# Substitutions in a minibinder against a DUF1353 protein

The target was a DUF1353 domain-containing protein from Rhizobiaceae.

Target sequence: MKKSNADIADELVSYMKFVLKPTKYFGPPVPIVPFADWDYYYVERLLEWTPTSRTLMTVKDVKVPRGFVTDLASIPRPLWSILPRQARYTYPAVLHDFLYWFQPCEREEADDVLRLAMEELDVPAATSSTIYGAVRMGGAASWRENAERRAAGERRILVDFPPDPKITWAIWKADPNKFQADPNVFQ

Starting binder sequence: MLTPWEMAKIASDKFIEVFAEKLAEMTPEELKEFFEKRLKKFVKVILSGDEKILEEYIAELENQ

The two are predicted to dock like this:
Amino acid sequence: MKKSNADIADELVSYMKFVLKPTKYFGPPVPIVPFADWDYYYVERLLEWTPTSRTLMTVKDVKVPRGFVTDLASIPRPLWSILPRQARYTYPAVLHDFLYWFQPCEREEADDVLRLAMEELDVPAATSSTIYGAVRMGGAASWRENAERRAAGERRILVDFPPDPKITWAIWKADPNKFQADPNVFQ
Amino acid sequence: MLTPWEMAKIASDKFIEVFAEKLAEMTPEELKEFFEKRLKKFVKVILSGDEKILEEYIAELENQ
């Protein structure tokens, strides 16, 4: 059945109000830009998240810097088929991948950030609960592997951004001059 | 009646409890394989919303 133009317009307005409304804990939407091979993305502006409550978290604010590169892989790949396709899921996943890369806190706390961020954005309870449980059970692999890669010198914060949309991550990452040193706070 | 959150919390906590020593000893490659073999059942249990299915899952874990 074809939707009326008014129904389509109402749905778009509702979606725009939800997606573009700054939340209490997130700032405004931030572009997440793919490299040409579609496996890796970079954060085009600072992405901030602040927890609501007096949790006993070590992490008070999560500030994902401009140029952070992510493949969103801190969530186990077999779960990617059930992930929501909506843009609002992307930000909790970026926060989680950032924490899984730099590890400024324990893994359990990073997983709690994922849960809280998904709840803030009204990710359906069944979806968010499944993702949370799965990262609790299986996230140690990514956590340990990321620690090894970071210790081996892999950088994830761009200083130079690809000027051409045809540039792949595989090509860009080969030049260490494209990356900043890790922030002192996380080293 | 358990919420999806409670189902996931109970299941994941028990999984970690039962396998704590084994998980600590595994390499990242071993962890990925171990978890991937068990993920489908975990997802089925959580999405069922059924406390009896959760209880059966817990019992299976305890018999490892």
């Amino acid at each position: 059945m074809k939707k009326s133009n008014a129904d389509i317009a109402d749905e778009l307005v509702s979606y725009m109000k939800f997606v573009l409304k700054p939340t209490k804990y997130f700032g405004p939407p931030v572009p997440i830009v793919p490299f040409a091979d579609w496996d890796y993305y970079y954060v085009e502006r600072l992405l901030e998240w602040t927890p609501t409550s007096r949790t006993l978290m070590t992490v008070k604010d999560v500030k994902v810097p401009r140029g952070f590169v992510t493949d969103l892989a801190s969530i186990p790949r077999p779960l990617w088929s059930i992930l929501p396709r909506q843009a609002r899921y992307t930000y909790p996943a970026v926060l989680h991948d950032f924490l899984y890369w730099f590890q400024p806190c324990e893994r359990e706390e990073a997983d709690d950030v994922l849960r809280l961020a998904m709840e803030e954005l009204d990710v359906p309870a069944a979806t968010s609960s499944t993702i949370y449980g799965a990262v609790r059970m299986g996230g140690a692999a990514s956590w340990r592997e990321n620690a090894e890669r970071r210790a081996a010198g892999e950088r994830r914060i761009l200083v130079d951004f690809p000027p051409d949309p045809k540039i792949t991550w595989a090509i860009w990452k080969a030049d260490p001059n494209k990356f900043q040193a890790d922030p002192n706070v996380f080293q | 009646m358990l919420t999806p959150w409670e189902m996931a919390k109970i299941a994941s906590d028990k999984f970690i409890e039962v396998f704590a020593e084994k998980l600590a000893e595994m390499t990242p490659e071993e962890l990925k394989e171990f978890f991937e073999k068990r993920l489908k059942k975990f997802v089925k249990v959580i999405l069922s919303g059924d406390e009896k299915i959760l209880e059966e899952y817990i019992a299976e874990l305890e018999n490892q």

All structures and outcomes here were computed predictions, untested by experiment.

## Variant 1: P28F

In the binder's second helix, P28 rested against target R144 and E145. Predicted engagement of the target waned sharply with P28F, and the starting sequence remained the working design. The variant could not be placed reliably on the target, so its contacts were unknown. Phenylalanine may have been too bulky, or proline may have helped to start the helix.

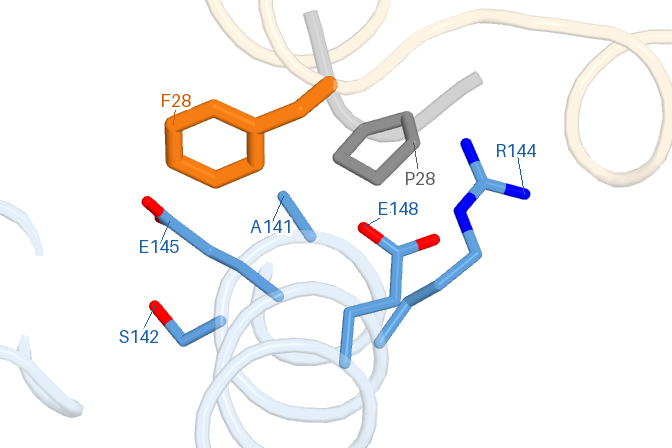
P28F near target R144 and E145, with the old side chain in gray, the new one in orange and target residues in blue. Here and below, any dashes link polar atoms that lie close in one sampled model; the text follows the consensus of the predictions, so the two can differ.

## Variant 2: I46L

Further along helix 2, I46 only grazed target T130. I46L appeared to have no real effect on predicted binding and was not kept. Binder L46 and L47 both settled against T130, while binder W5 lost its backbone hydrogen bond to target S129 and I16 left target R136. The gains and losses may have cancelled.

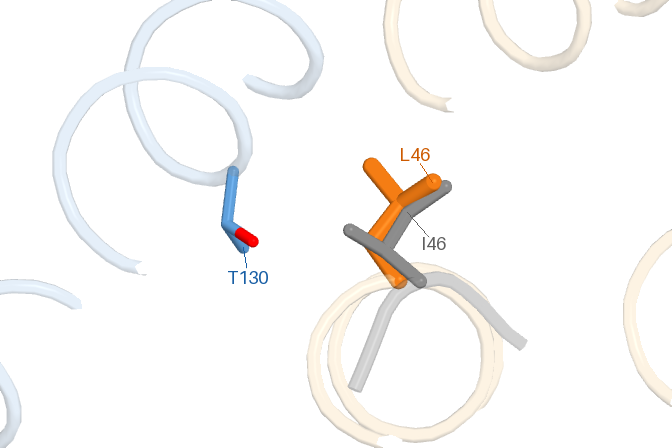
I46L beside target T130.

## Variant 3: A24W

Binder A24, in helix 1, made glancing contact with target R144. The A24W variant was predicted to bind the target worse and was set aside. No dependable arrangement of the complex emerged, so crowding by the large indole ring was only a possible explanation.

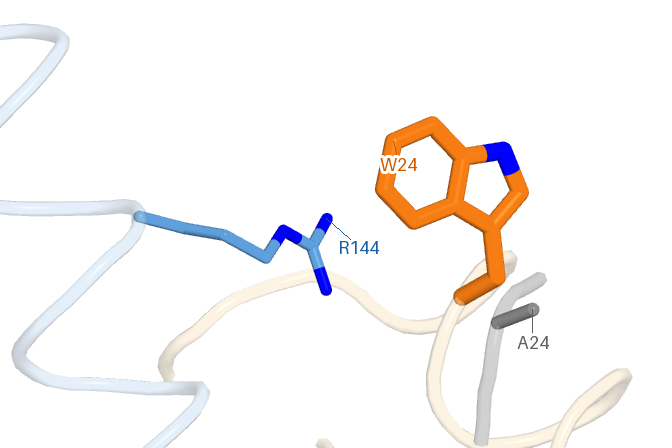
A24W beside target R144.

## Variant 4: W5Q

Early in helix 1, W5 lay against target R115 and Y132 and made a backbone hydrogen bond to S129. The expected effect of W5Q on affinity was detrimental, so it was dropped. Glutamine preserved the hydrogen bond but lost both packing contacts. The tyrosine ring and the arginine's hydrocarbon stem probably favored a nonpolar partner.

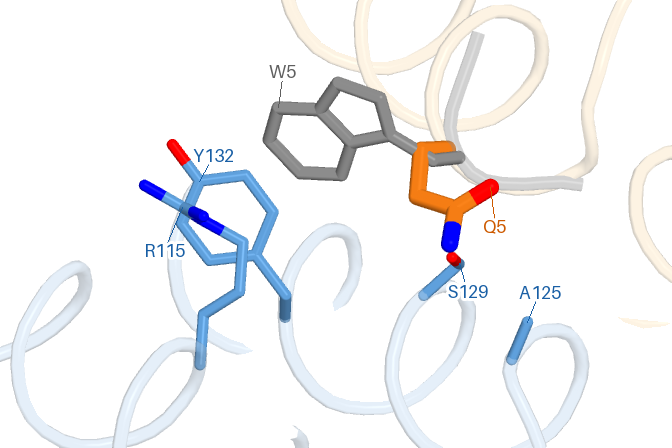
W5Q among target R115, A125, S129 and Y132.

## Variant 5: W5S

W5S put a small polar residue in place of the same tryptophan, which touched target R115, S129 and Y132. It rendered the modelled binder far less sticky toward the target and was discarded. There was no trustworthy structure to inspect, but serine presumably covered even less of this patch than glutamine had.

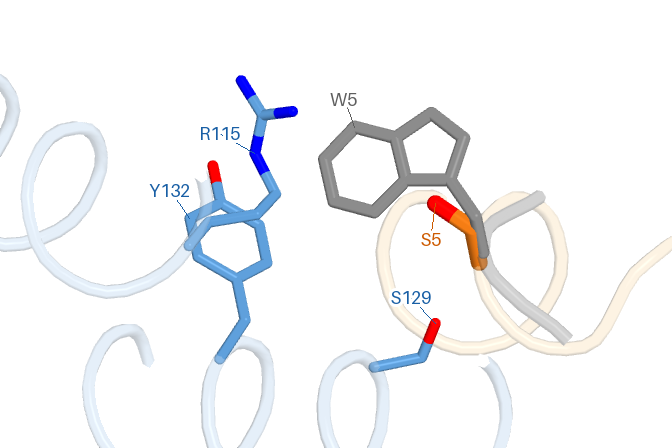
W5S with target R115, S129 and Y132.

## Variant 6: I16N

Midway along helix 1, I16 leaned on target R136. Predicted engagement of the target intensified with I16N, and this variant became the working design. Asparagine formed a hydrogen bond to the backbone of R136. Elsewhere, binder V43 reached target I82, and W5 lost contact with target Y132. An amide can satisfy an exposed backbone group as isoleucine cannot, which plausibly explained the gain.

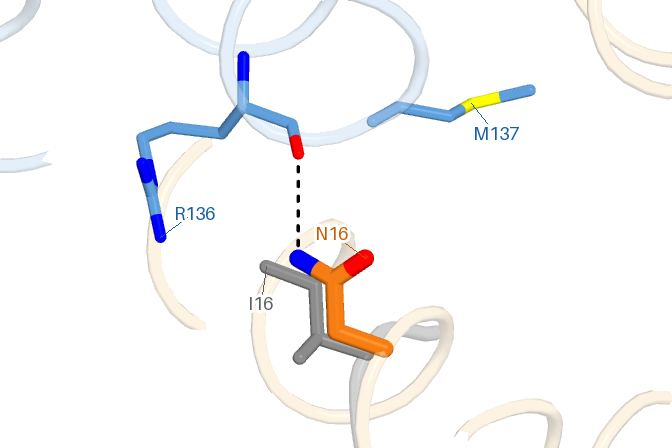
I16N next to target R136 and M137.

## Variant 7: R38K

Binder R38, in helix 2, had no lasting contact with the target. R38K appeared to impair predicted binding, and arginine was retained. Lysine just brushed target M137, while binder W5 picked up target E119, S128 and Y132. These contacts did not explain the decline, and the positive charge had been conserved.

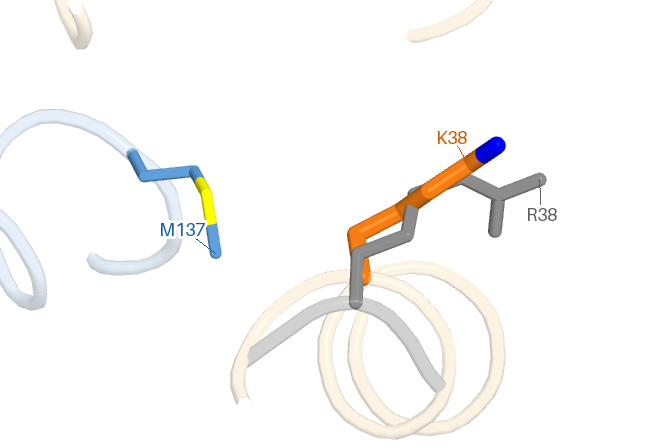
R38K near target M137.

## Variant 8: V43A

In helix 2, V43 sat against target I82 and T130. The V43A variant was predicted to bind about as well as the working design and was not adopted. Alanine only skimmed target L79, I82 and T130. Binder L23 and M26 lost their backbone hydrogen bonds to target R144, and L31 left target A140. New packing of binder W5, S12 and L39 against target Y132, M137 and P76, respectively, may have compensated.

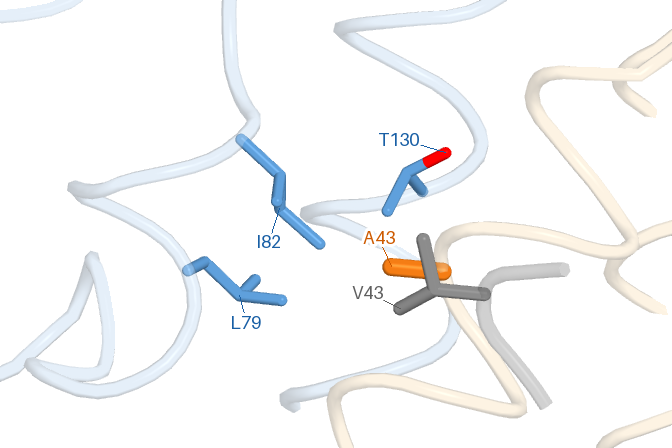
V43A facing target L79, I82 and T130.

## Variant 9: F35N

The ring of F35, in helix 2, covered target P76, A134, M137 and G138. The computed effect of F35N on affinity was beneficial, and the working design became I16N+F35N. Asparagine nestled against G138 and hydrogen-bonded to its backbone, although binder E36, L39 and V43 lost contact with target P78, L79 and I82, respectively. Glycine leaves its backbone unusually accessible, so a well-placed polar bond may have been worth more than the broad aromatic contact.

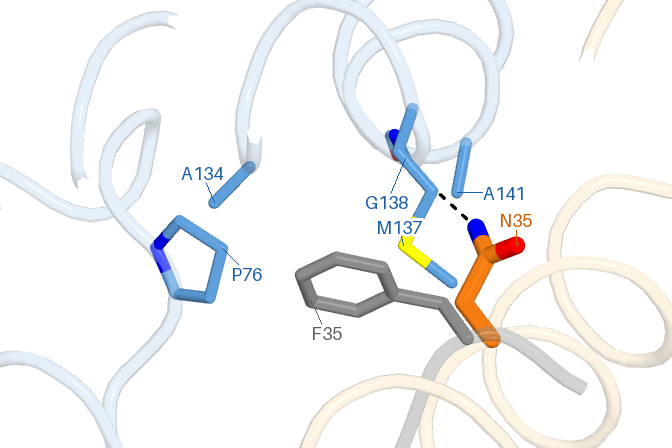
F35N among target P76, A134, M137 and G138.

## Variant 10: W5L

At this stage, binder W5 lay against both target R115 and Y132. W5L rendered the modelled binder stickier toward the target and joined the working design. Leucine held both contacts and made the backbone hydrogen bond to target S129. Binder P4, K9 and F42 also gained packing against target A126, Y132 and A134, respectively. A smaller side chain that was still hydrophobic may have let the binder seat more closely.

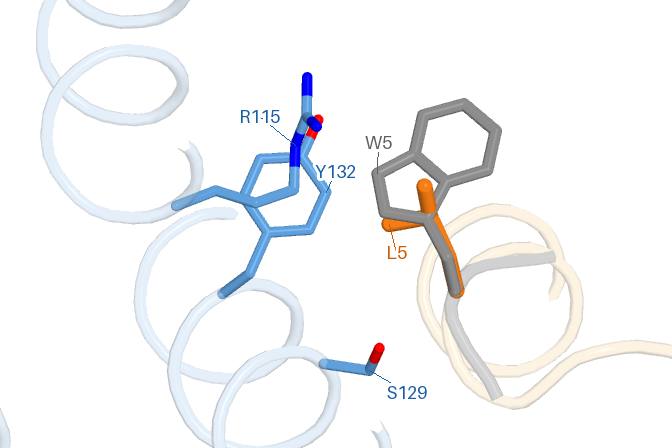
W5L with target R115, S129 and Y132.

## Variant 11: L31F

Binder L31, in helix 2, fitted against target A140, A141 and R144. Predicted engagement persisted essentially unchanged with L31F, and leucine stayed. Phenylalanine met target G138 instead. Binder S12 shifted from target R136 to G133, P28 shifted from target R144 to A141, and K32 lost its salt bridge to target E145. The interface seemed to accommodate the ring by rearranging, without net benefit.

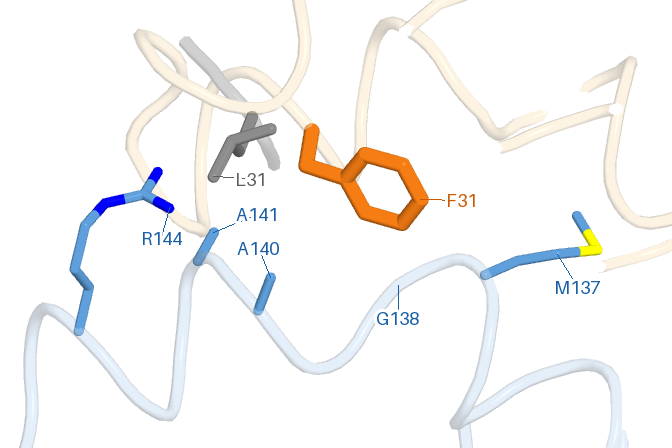
L31F near target G138, A140, A141 and R144.

## Variant 12: P4Y

At the start of helix 1, P4 touched target A125 and A126. P4Y appeared to leave predicted binding much as it was and was not carried forward. Tyrosine contacted the same alanines, which suggested that its ring and hydroxyl found little more to do at this edge of the interface.

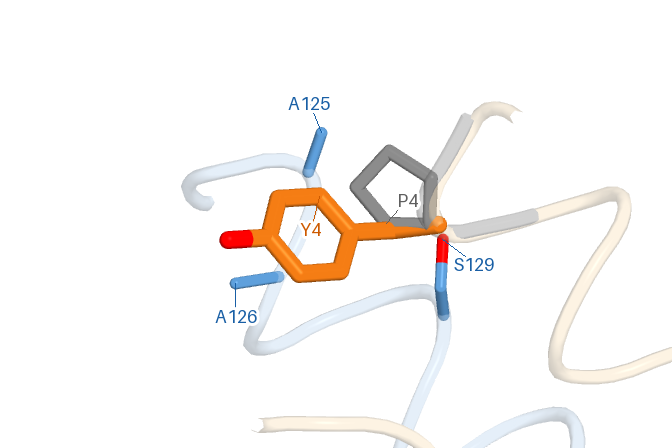
P4Y beside target A125, A126 and S129.

## Variant 13: V43Q

Binder V43 now lay against target L79 and T130. The V43Q variant was predicted to bind far worse and was rejected. Glutamine kept T130 but lost L79, which binder L39 picked up. Binder N35 also came away from target M137, and L47 from T130. Since alanine had been tolerated in an earlier working design, the likely problem was a longer, polar side chain beside a hydrophobic patch.

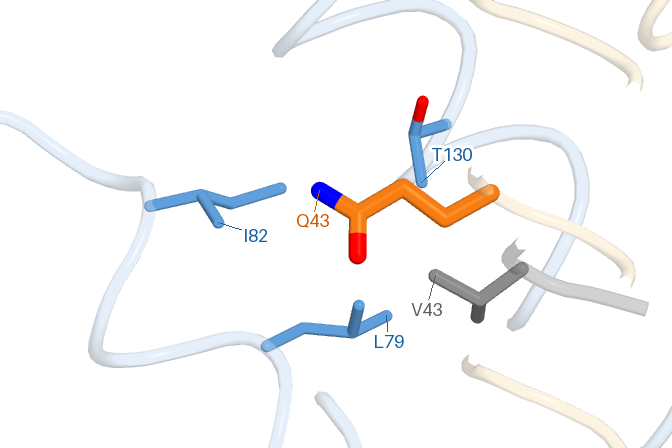
V43Q facing target L79, I82 and T130.

## Variant 14: L5E

Binder L5 contacted target R115 and Y132, with a backbone hydrogen bond to S129. The expected effect of L5E on affinity was strongly detrimental, so leucine remained. Glutamate kept the hydrogen bond but lost the packing and came close to target E119. Binder K9, F42 and V43 also lost target Y132, A134 and L79, respectively. Although R115 might have seemed an inviting partner for an acid, repulsion from E119 probably compounded the loss of hydrophobic contact.

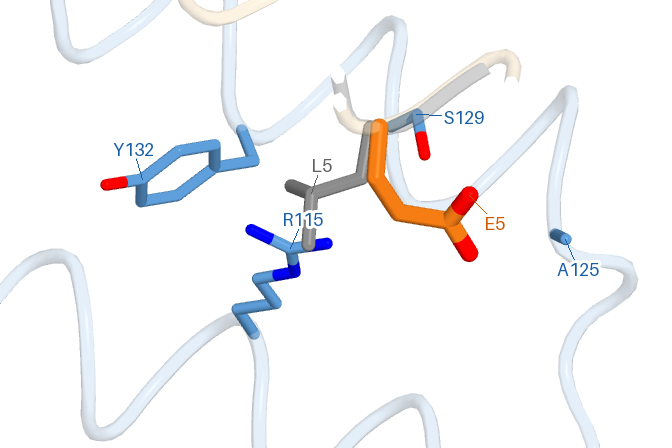
L5E among target R115, A125, S129 and Y132.

## Variant 15: I46V

In the working design, I46 of helix 2 rested on target T130. I46V rendered the modelled binder neither appreciably more nor less sticky, and isoleucine was kept. Valine maintained the contact. Together with I46L, this suggested that the position accepted several branched hydrophobic shapes.

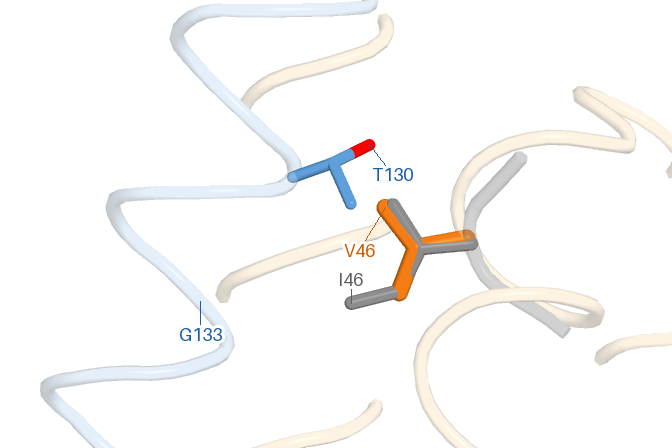
I46V near target T130 and G133.

## The final design: W5L+I16N+F35N

The best design overall carried W5L+I16N+F35N and was predicted to bind far better than the starting sequence, with a confidently modelled interface.

Final binder sequence: MLTPLEMAKIASDKFNEVFAEKLAEMTPEELKEFNEKRLKKFVKVILSGDEKILEEYIAELENQ

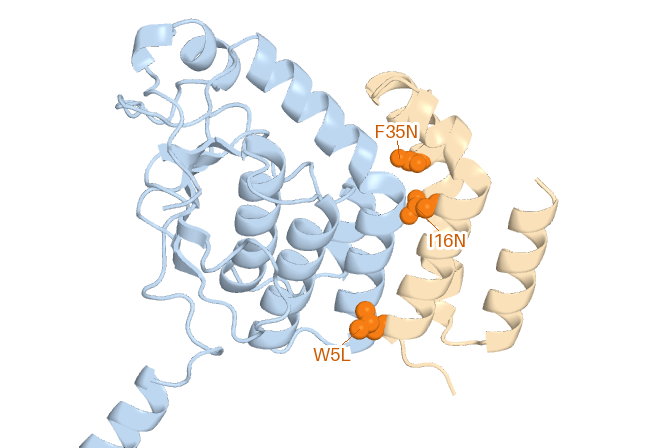
The whole final complex, with the target in pale blue, the binder in pale orange and the side chains of W5L+I16N+F35N as orange spheres.

## What this target wanted from a binder

The predictions favored asparagines at binder positions 16 and 35, bonded to the backbone of target R136 and G138. At position 5, against target R115 and Y132, they favored a hydrophobic side chain, with leucine ahead of tryptophan. Position 43, near target L79 and T130, suited a small nonpolar residue. Positions 4, 31 and 46 tolerated the alternatives tried, without gain.

Binder F15, L39 and F42 surrounded target M137, and binder K32 paired with target E145, although no substitution tested these positions.

The predictions disfavored polar or acidic residues at position 5, glutamine at 43, and the bulky aromatics tried in place of A24 and P28. They also preferred arginine to lysine at 38, for reasons the contacts did not reveal.